Client: My target is a nucleotidyltransferase domain-containing protein from Bacillaceae, possibly just one domain of it. What is the site like?

Consultant: It spans the first helix, a short helical turn and its adjoining loop, and a stretch near the C-terminus, mixing hydrophobic and charged side chains.

Client: Here is the target: MAEVHHREAILSKISNILRENLGDKQVTVYLFGSWAKGNIHTSSDIDIAIDHKNLPNGFLYRIRAAFEESTIPYQIDAIDLPNVDENFRNKVFREGIQWDVCKSESPLRTKH

And my starting binder, a nanobody: QVQLVESGGGLVQSGDSLRLSCTASGRISSFAFMGWYRQAPGKRRELVADINVNGYTAYADSVKGRFTISRDNTKDTVYLQMNSLKPEDTAVYYCNAFKLAGLEYYWGKGTQVTVSS

Consultant: I number each chain sequentially, without an antibody scheme. Every structure here, and every gain, loss or tie, is a computed estimate rather than a measurement. The best design so far is the template, and each mutant is made from it and compared with it.

Client: Could F to M at position 33, in CDR1, cost the binder some of its grip?

Consultant: Yes, the predicted grip loosens. Binder F33 rests against target R7, A36 and I97, whereas the methionine mutant has no reliable pose. A flexible chain may be a poor substitute for a broad, rigid ring.

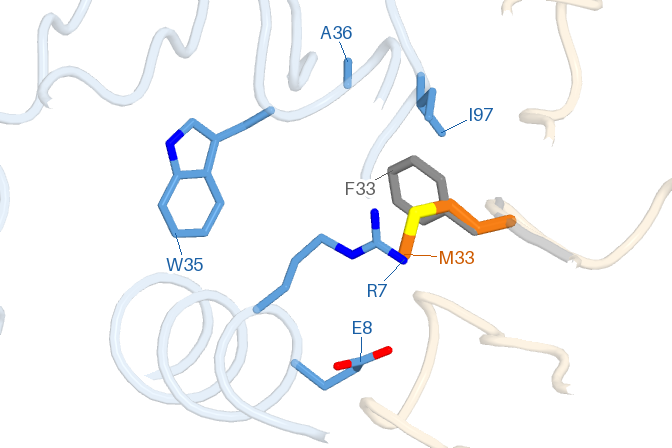
F to M at position 33, laid onto the template's pose near target R7, A36 and I97, with the old side chain gray, the new one orange and target residues blue. Throughout, dashed lines are the polar contacts of just the one model drawn; the description keeps to bonds found in a majority of the models.

Client: Would A to V at position 32, next door, be preferred over the template?

Consultant: No, the template is predicted to bind better. Binder A32 sits against target I97, and with valine the binder cannot be placed with confidence. Both side chains are hydrophobic, so I suspect a problem of fit.

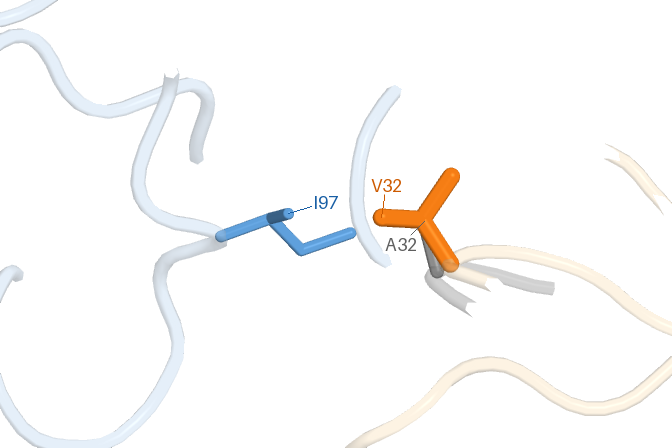
A to V at position 32, beside target I97.

Client: Are A to N at position 58 and L to V at position 103, together, expected to increase affinity?

Consultant: Yes, an increase is expected. In CDR2, binder N58 keeps alanine's contact with target G38, and its amide adds a hydrogen bond to the backbone of target K37. In CDR3, the shorter V103 lies against target E8, L11 and S12, where leucine met S12 and S15.

The pose also shifts. Binder F33 trades target I97 for K37, binder L100 reaches target L31, and binder R45 leaves target V4. Neither swap can be credited alone, and both go into the template.

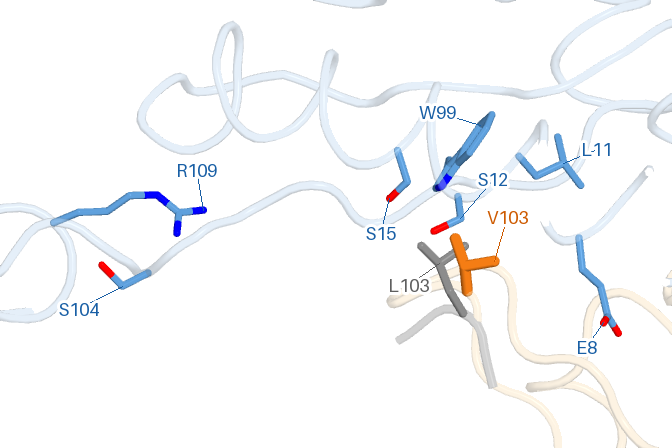
L to V at position 103, with target E8, L11, S12 and S15.

Client: I'm curious whether A to I at position 32 leaves the target bound more firmly.

Consultant: No, less firmly, by prediction. Isoleucine still meets target I97, and binder Y105 and W107 pick up target H5. But binder F33 loses target K37, and binder L100 loses target L31 and I97. The added bulk seems to unseat nearby contacts.

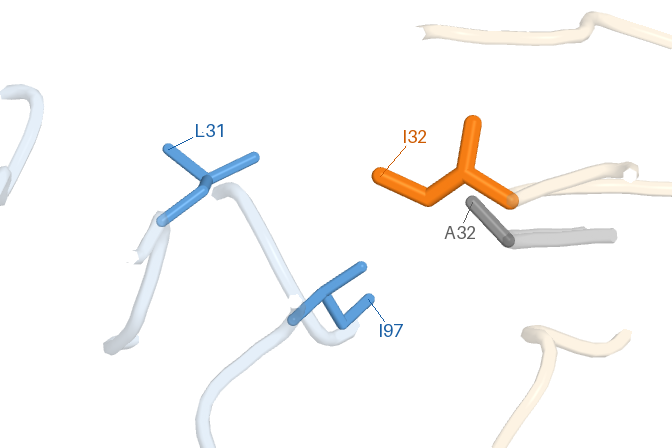
A to I at position 32, with target L31 and I97.

Client: Does Y to F at position 105, in CDR3, make the binder stickier?

Consultant: No, it is modelled as about equally sticky. Either ring lies against target E8, so tyrosine's hydroxyl apparently adds little. The template keeps tyrosine.

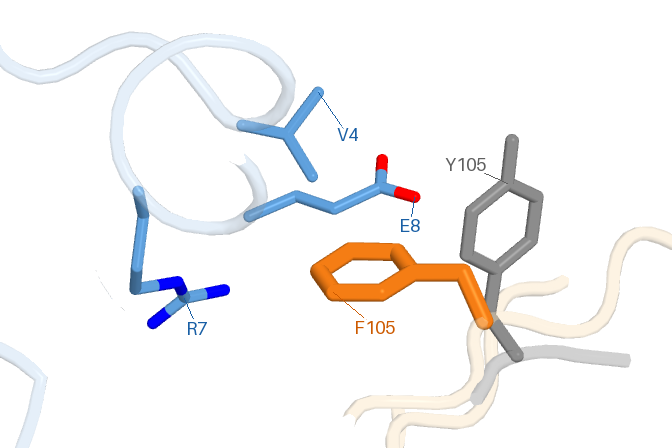
Y to F at position 105, near target V4, R7 and E8.

Client: Would A to G at position 32 hurt how the binder sticks?

Consultant: Yes, it's predicted to hurt. Glycine only grazes target I97, and although binder F33 gains target I97 and binder L100 gains target L11, the mutant falls behind. Alanine's methyl probably fills a small space, and glycine may also make the loop floppier.

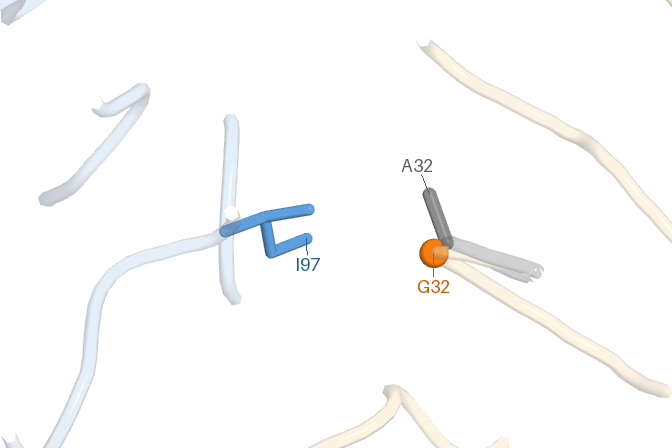
A to G at position 32, next to target I97.

Client: Could N to D at position 52, in CDR2, weaken the grip?

Consultant: Yes, the predicted grip loosens sharply. Binder N52 hydrogen-bonds to the backbone of target A36, while the aspartate mutant finds no dependable pose. Aspartate has nearly the same shape but cannot donate a hydrogen bond. If the partner is a backbone carbonyl, the swap would put a negative charge against an oxygen.

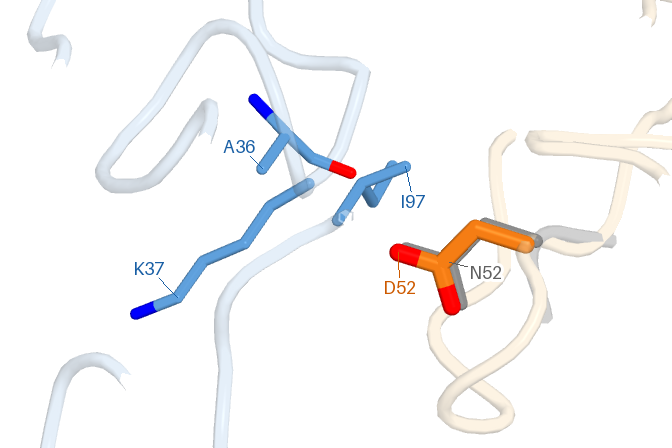
N to D at position 52, with target A36, K37 and I97.

Client: Would the mutant with A to Q at position 32 be preferred for engaging the target?

Consultant: No, the prediction favors the template. Alanine's contact with target I97 gives way to an uncertain pose. With larger and smaller residues both losing, this spot appears sized for a methyl group.

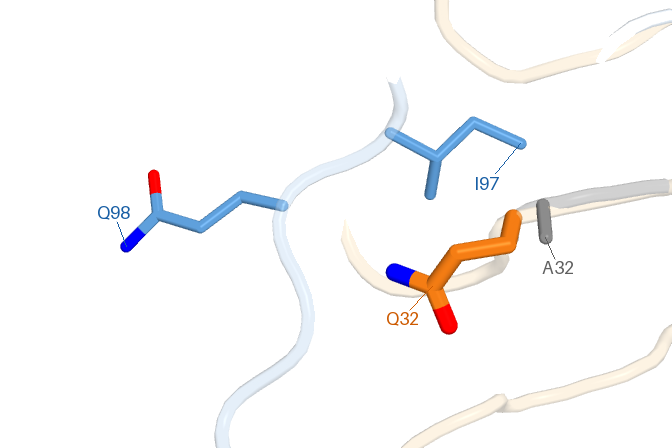
A to Q at position 32, near target I97 and Q98.

Client: Is F to W at position 98, in CDR3, expected to raise affinity?

Consultant: No, no real change is expected. Tryptophan keeps phenylalanine's contact with target L11 and extends to target R7, while binder L100 gains a backbone-to-backbone hydrogen bond with target D100. There seems to be room for a larger ring, but the extra contacts bring no clear benefit, and phenylalanine stays.

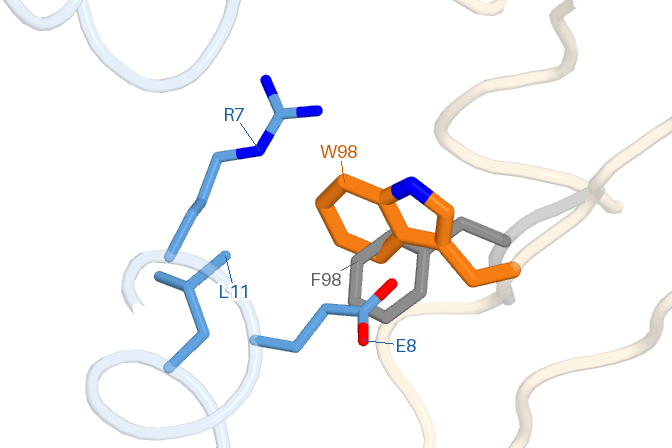
F to W at position 98, with target R7, E8 and L11.

Client: I'd like to know whether F to Q at position 33, with Y to Q at position 56, holds the target more firmly.

Consultant: No, far less firmly in the prediction. In the template, binder F33 covers target A36, K37 and G38, and binder Y56, in CDR2, leans on target K37. With two glutamines, no convincing pose emerges. Losing flat surfaces that suit a lysine's long hydrocarbon stem could explain it, though I cannot divide the blame.

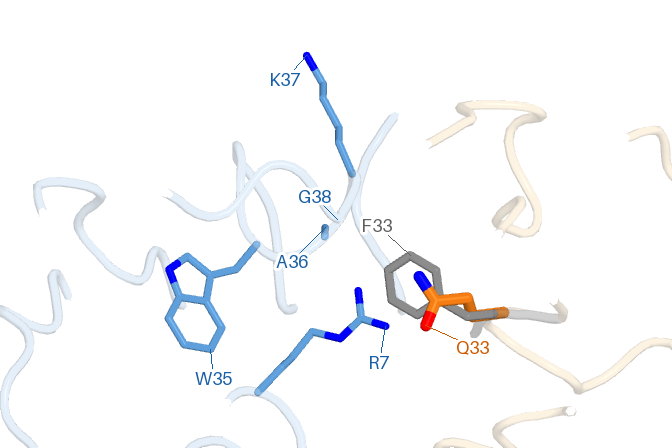
F to Q at position 33, laid onto the template's pose by target A36, K37 and G38.

Client: Does G to P at position 102, in CDR3, make it any stickier?

Consultant: No, it should be about equally sticky. Neither residue has a lasting contact with the target. The loop seems to tolerate proline's stiffness without a predicted gain, so glycine remains.

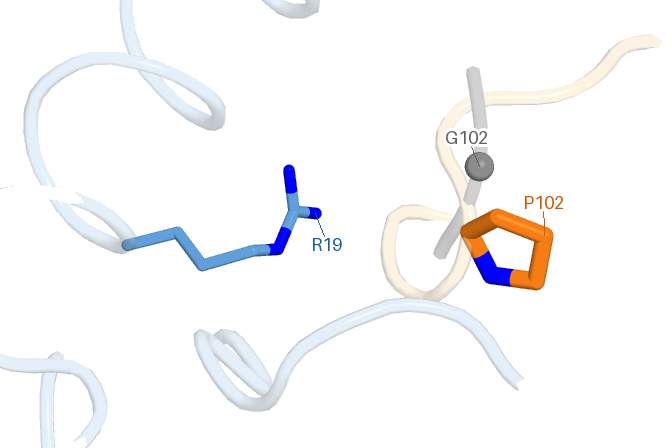
G to P at position 102, with target R19.

Client: Would F to Q at position 33, plus V to N at position 103, hurt binding?

Consultant: Yes, it's predicted to hurt badly. The template has binder F33 on target A36, K37 and G38, and binder V103 on target E8, L11 and S12; the mutant has no trustworthy pose. Polar amides replace hydrophobic groups at two separate patches, and either or both could be responsible.

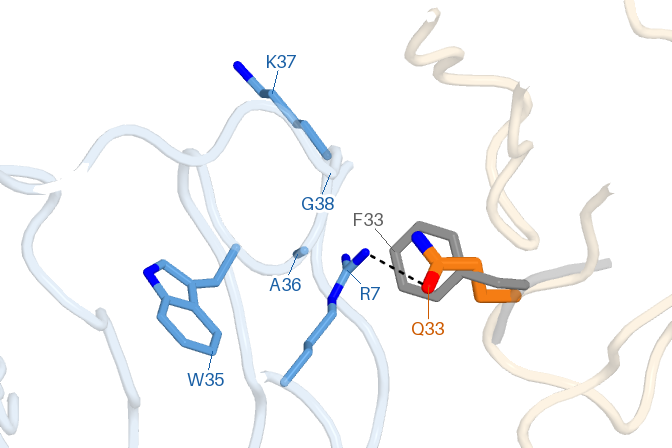
F to Q at position 33, with target R7, A36, K37 and G38.

Client: Could Y to D at position 105 cost the binder some grip?

Consultant: No, the predicted grip tightens. Tyrosine lay against target E8, while aspartate touches target V4, and binder F98 gains target R7. The new negative charge sits close to target E8, which would normally be unfavorable, so the contacts don't fully explain the gain. Perhaps dropping the ring lets CDR3 settle better. The template takes D105.

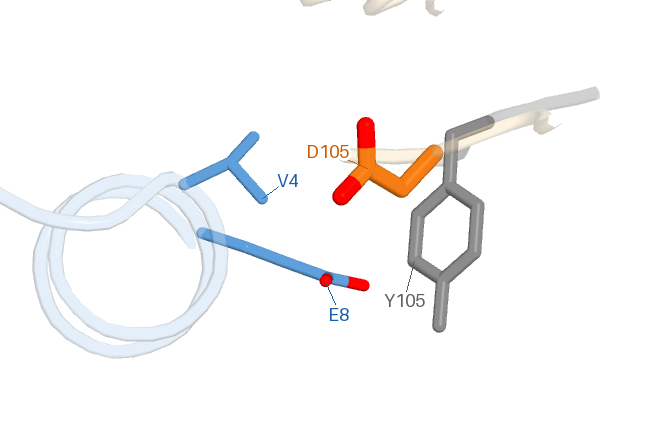
Y to D at position 105, with target V4 and E8.

Client: Would A to F at position 32, with Y to D at position 56, be preferred over the template?

Consultant: No, the template is predicted to bind far better. Binder A32 was against target I97 and binder Y56 against target K37, and the mutant's placement is unresolved. Phenylalanine may crowd position 32, as earlier swaps there suggest, but the lost tyrosine ring could matter too.

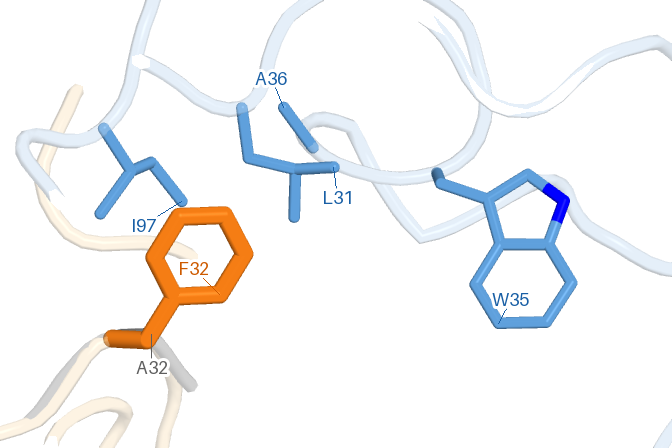
A to F at position 32, laid onto the template's pose near target L31, W35, A36 and I97.

Client: Is E to K at position 104, in CDR3, expected to increase affinity?

Consultant: Yes, a large increase is expected. Glutamate made no consistent contact, and lysine only brushes target E8, but hydrogen bonds appear around it. Binder N96 bonds to target R7, the backbone of binder L100 to target W99, and the backbone of binder D105 to target E8. My inference is that reversing the charge eases repulsion near target E8 and lets the whole loop seat. K104 joins the template.

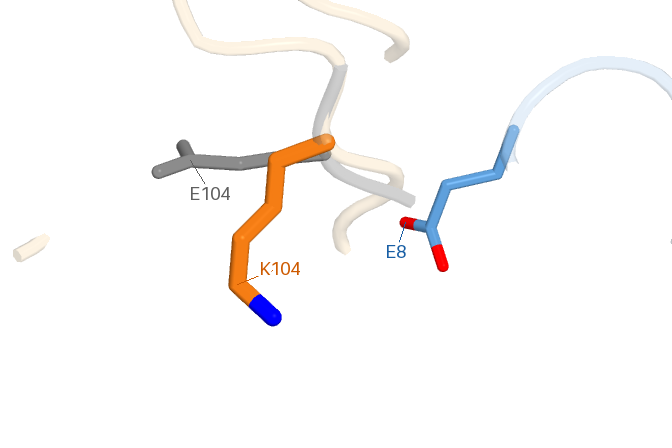
E to K at position 104, near target E8.

Client: I'm curious whether S to L at position 30, in CDR1, leaves the target more firmly bound.

Consultant: No, about as firmly, by prediction. Neither side chain keeps in touch with the target. A salt bridge appears elsewhere, between binder K99 and target E105, without changing the outcome. Serine stays.

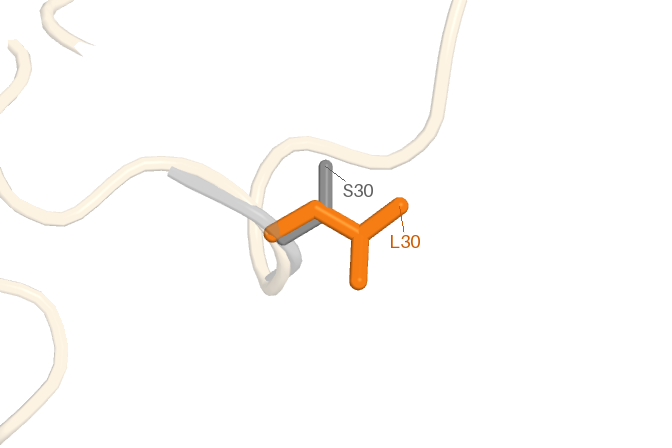
S to L at position 30, with no target residue close enough to be drawn.

Client: Which design comes out best overall?

Consultant: The one carrying A to N at position 58, L to V at position 103, E to K at position 104 and Y to D at position 105. It has a confidently modelled interface and is predicted to bind far better than the start.

Its sequence is: QVQLVESGGGLVQSGDSLRLSCTASGRISSFAFMGWYRQAPGKRRELVADINVNGYTNYADSVKGRFTISRDNTKDTVYLQMNSLKPEDTAVYYCNAFKLAGVKDYWGKGTQVTVSS

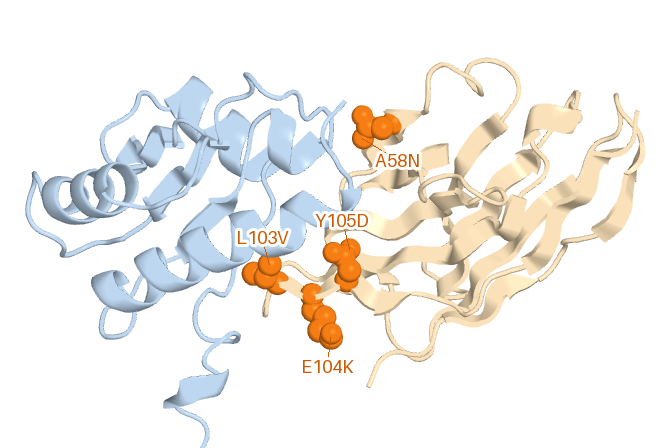
The whole final complex, with the target pale blue, the binder pale orange and side chains that differ from the start as orange spheres.

Client: So what does this target want from a binder?

Consultant: In CDR1, the predictions favor alanine at 32 against target I97, and a ring at 33 over target A36, K37 and G38. In CDR2, they favor a neutral amide at 52 for the target's backbone. Binder N54 and N58 also bond to that backbone, and Y56 rests on target K37, though none of these three is varied alone.

In CDR3, the favored design has an aromatic ring at 98 and valine at 103 on target L11, with leucine at 100 against target L31, I97 and W99. Near target R7 and E8, the predictions prefer lysine at 104 and aspartate at 105, which forms a salt bridge with target R7 in the final model.

They argue against resizing position 32, removing the ring at 33, putting an acid at 52 or keeping one at 104. The swaps at 30 and 102, which lie off the contact surface, make little predicted difference.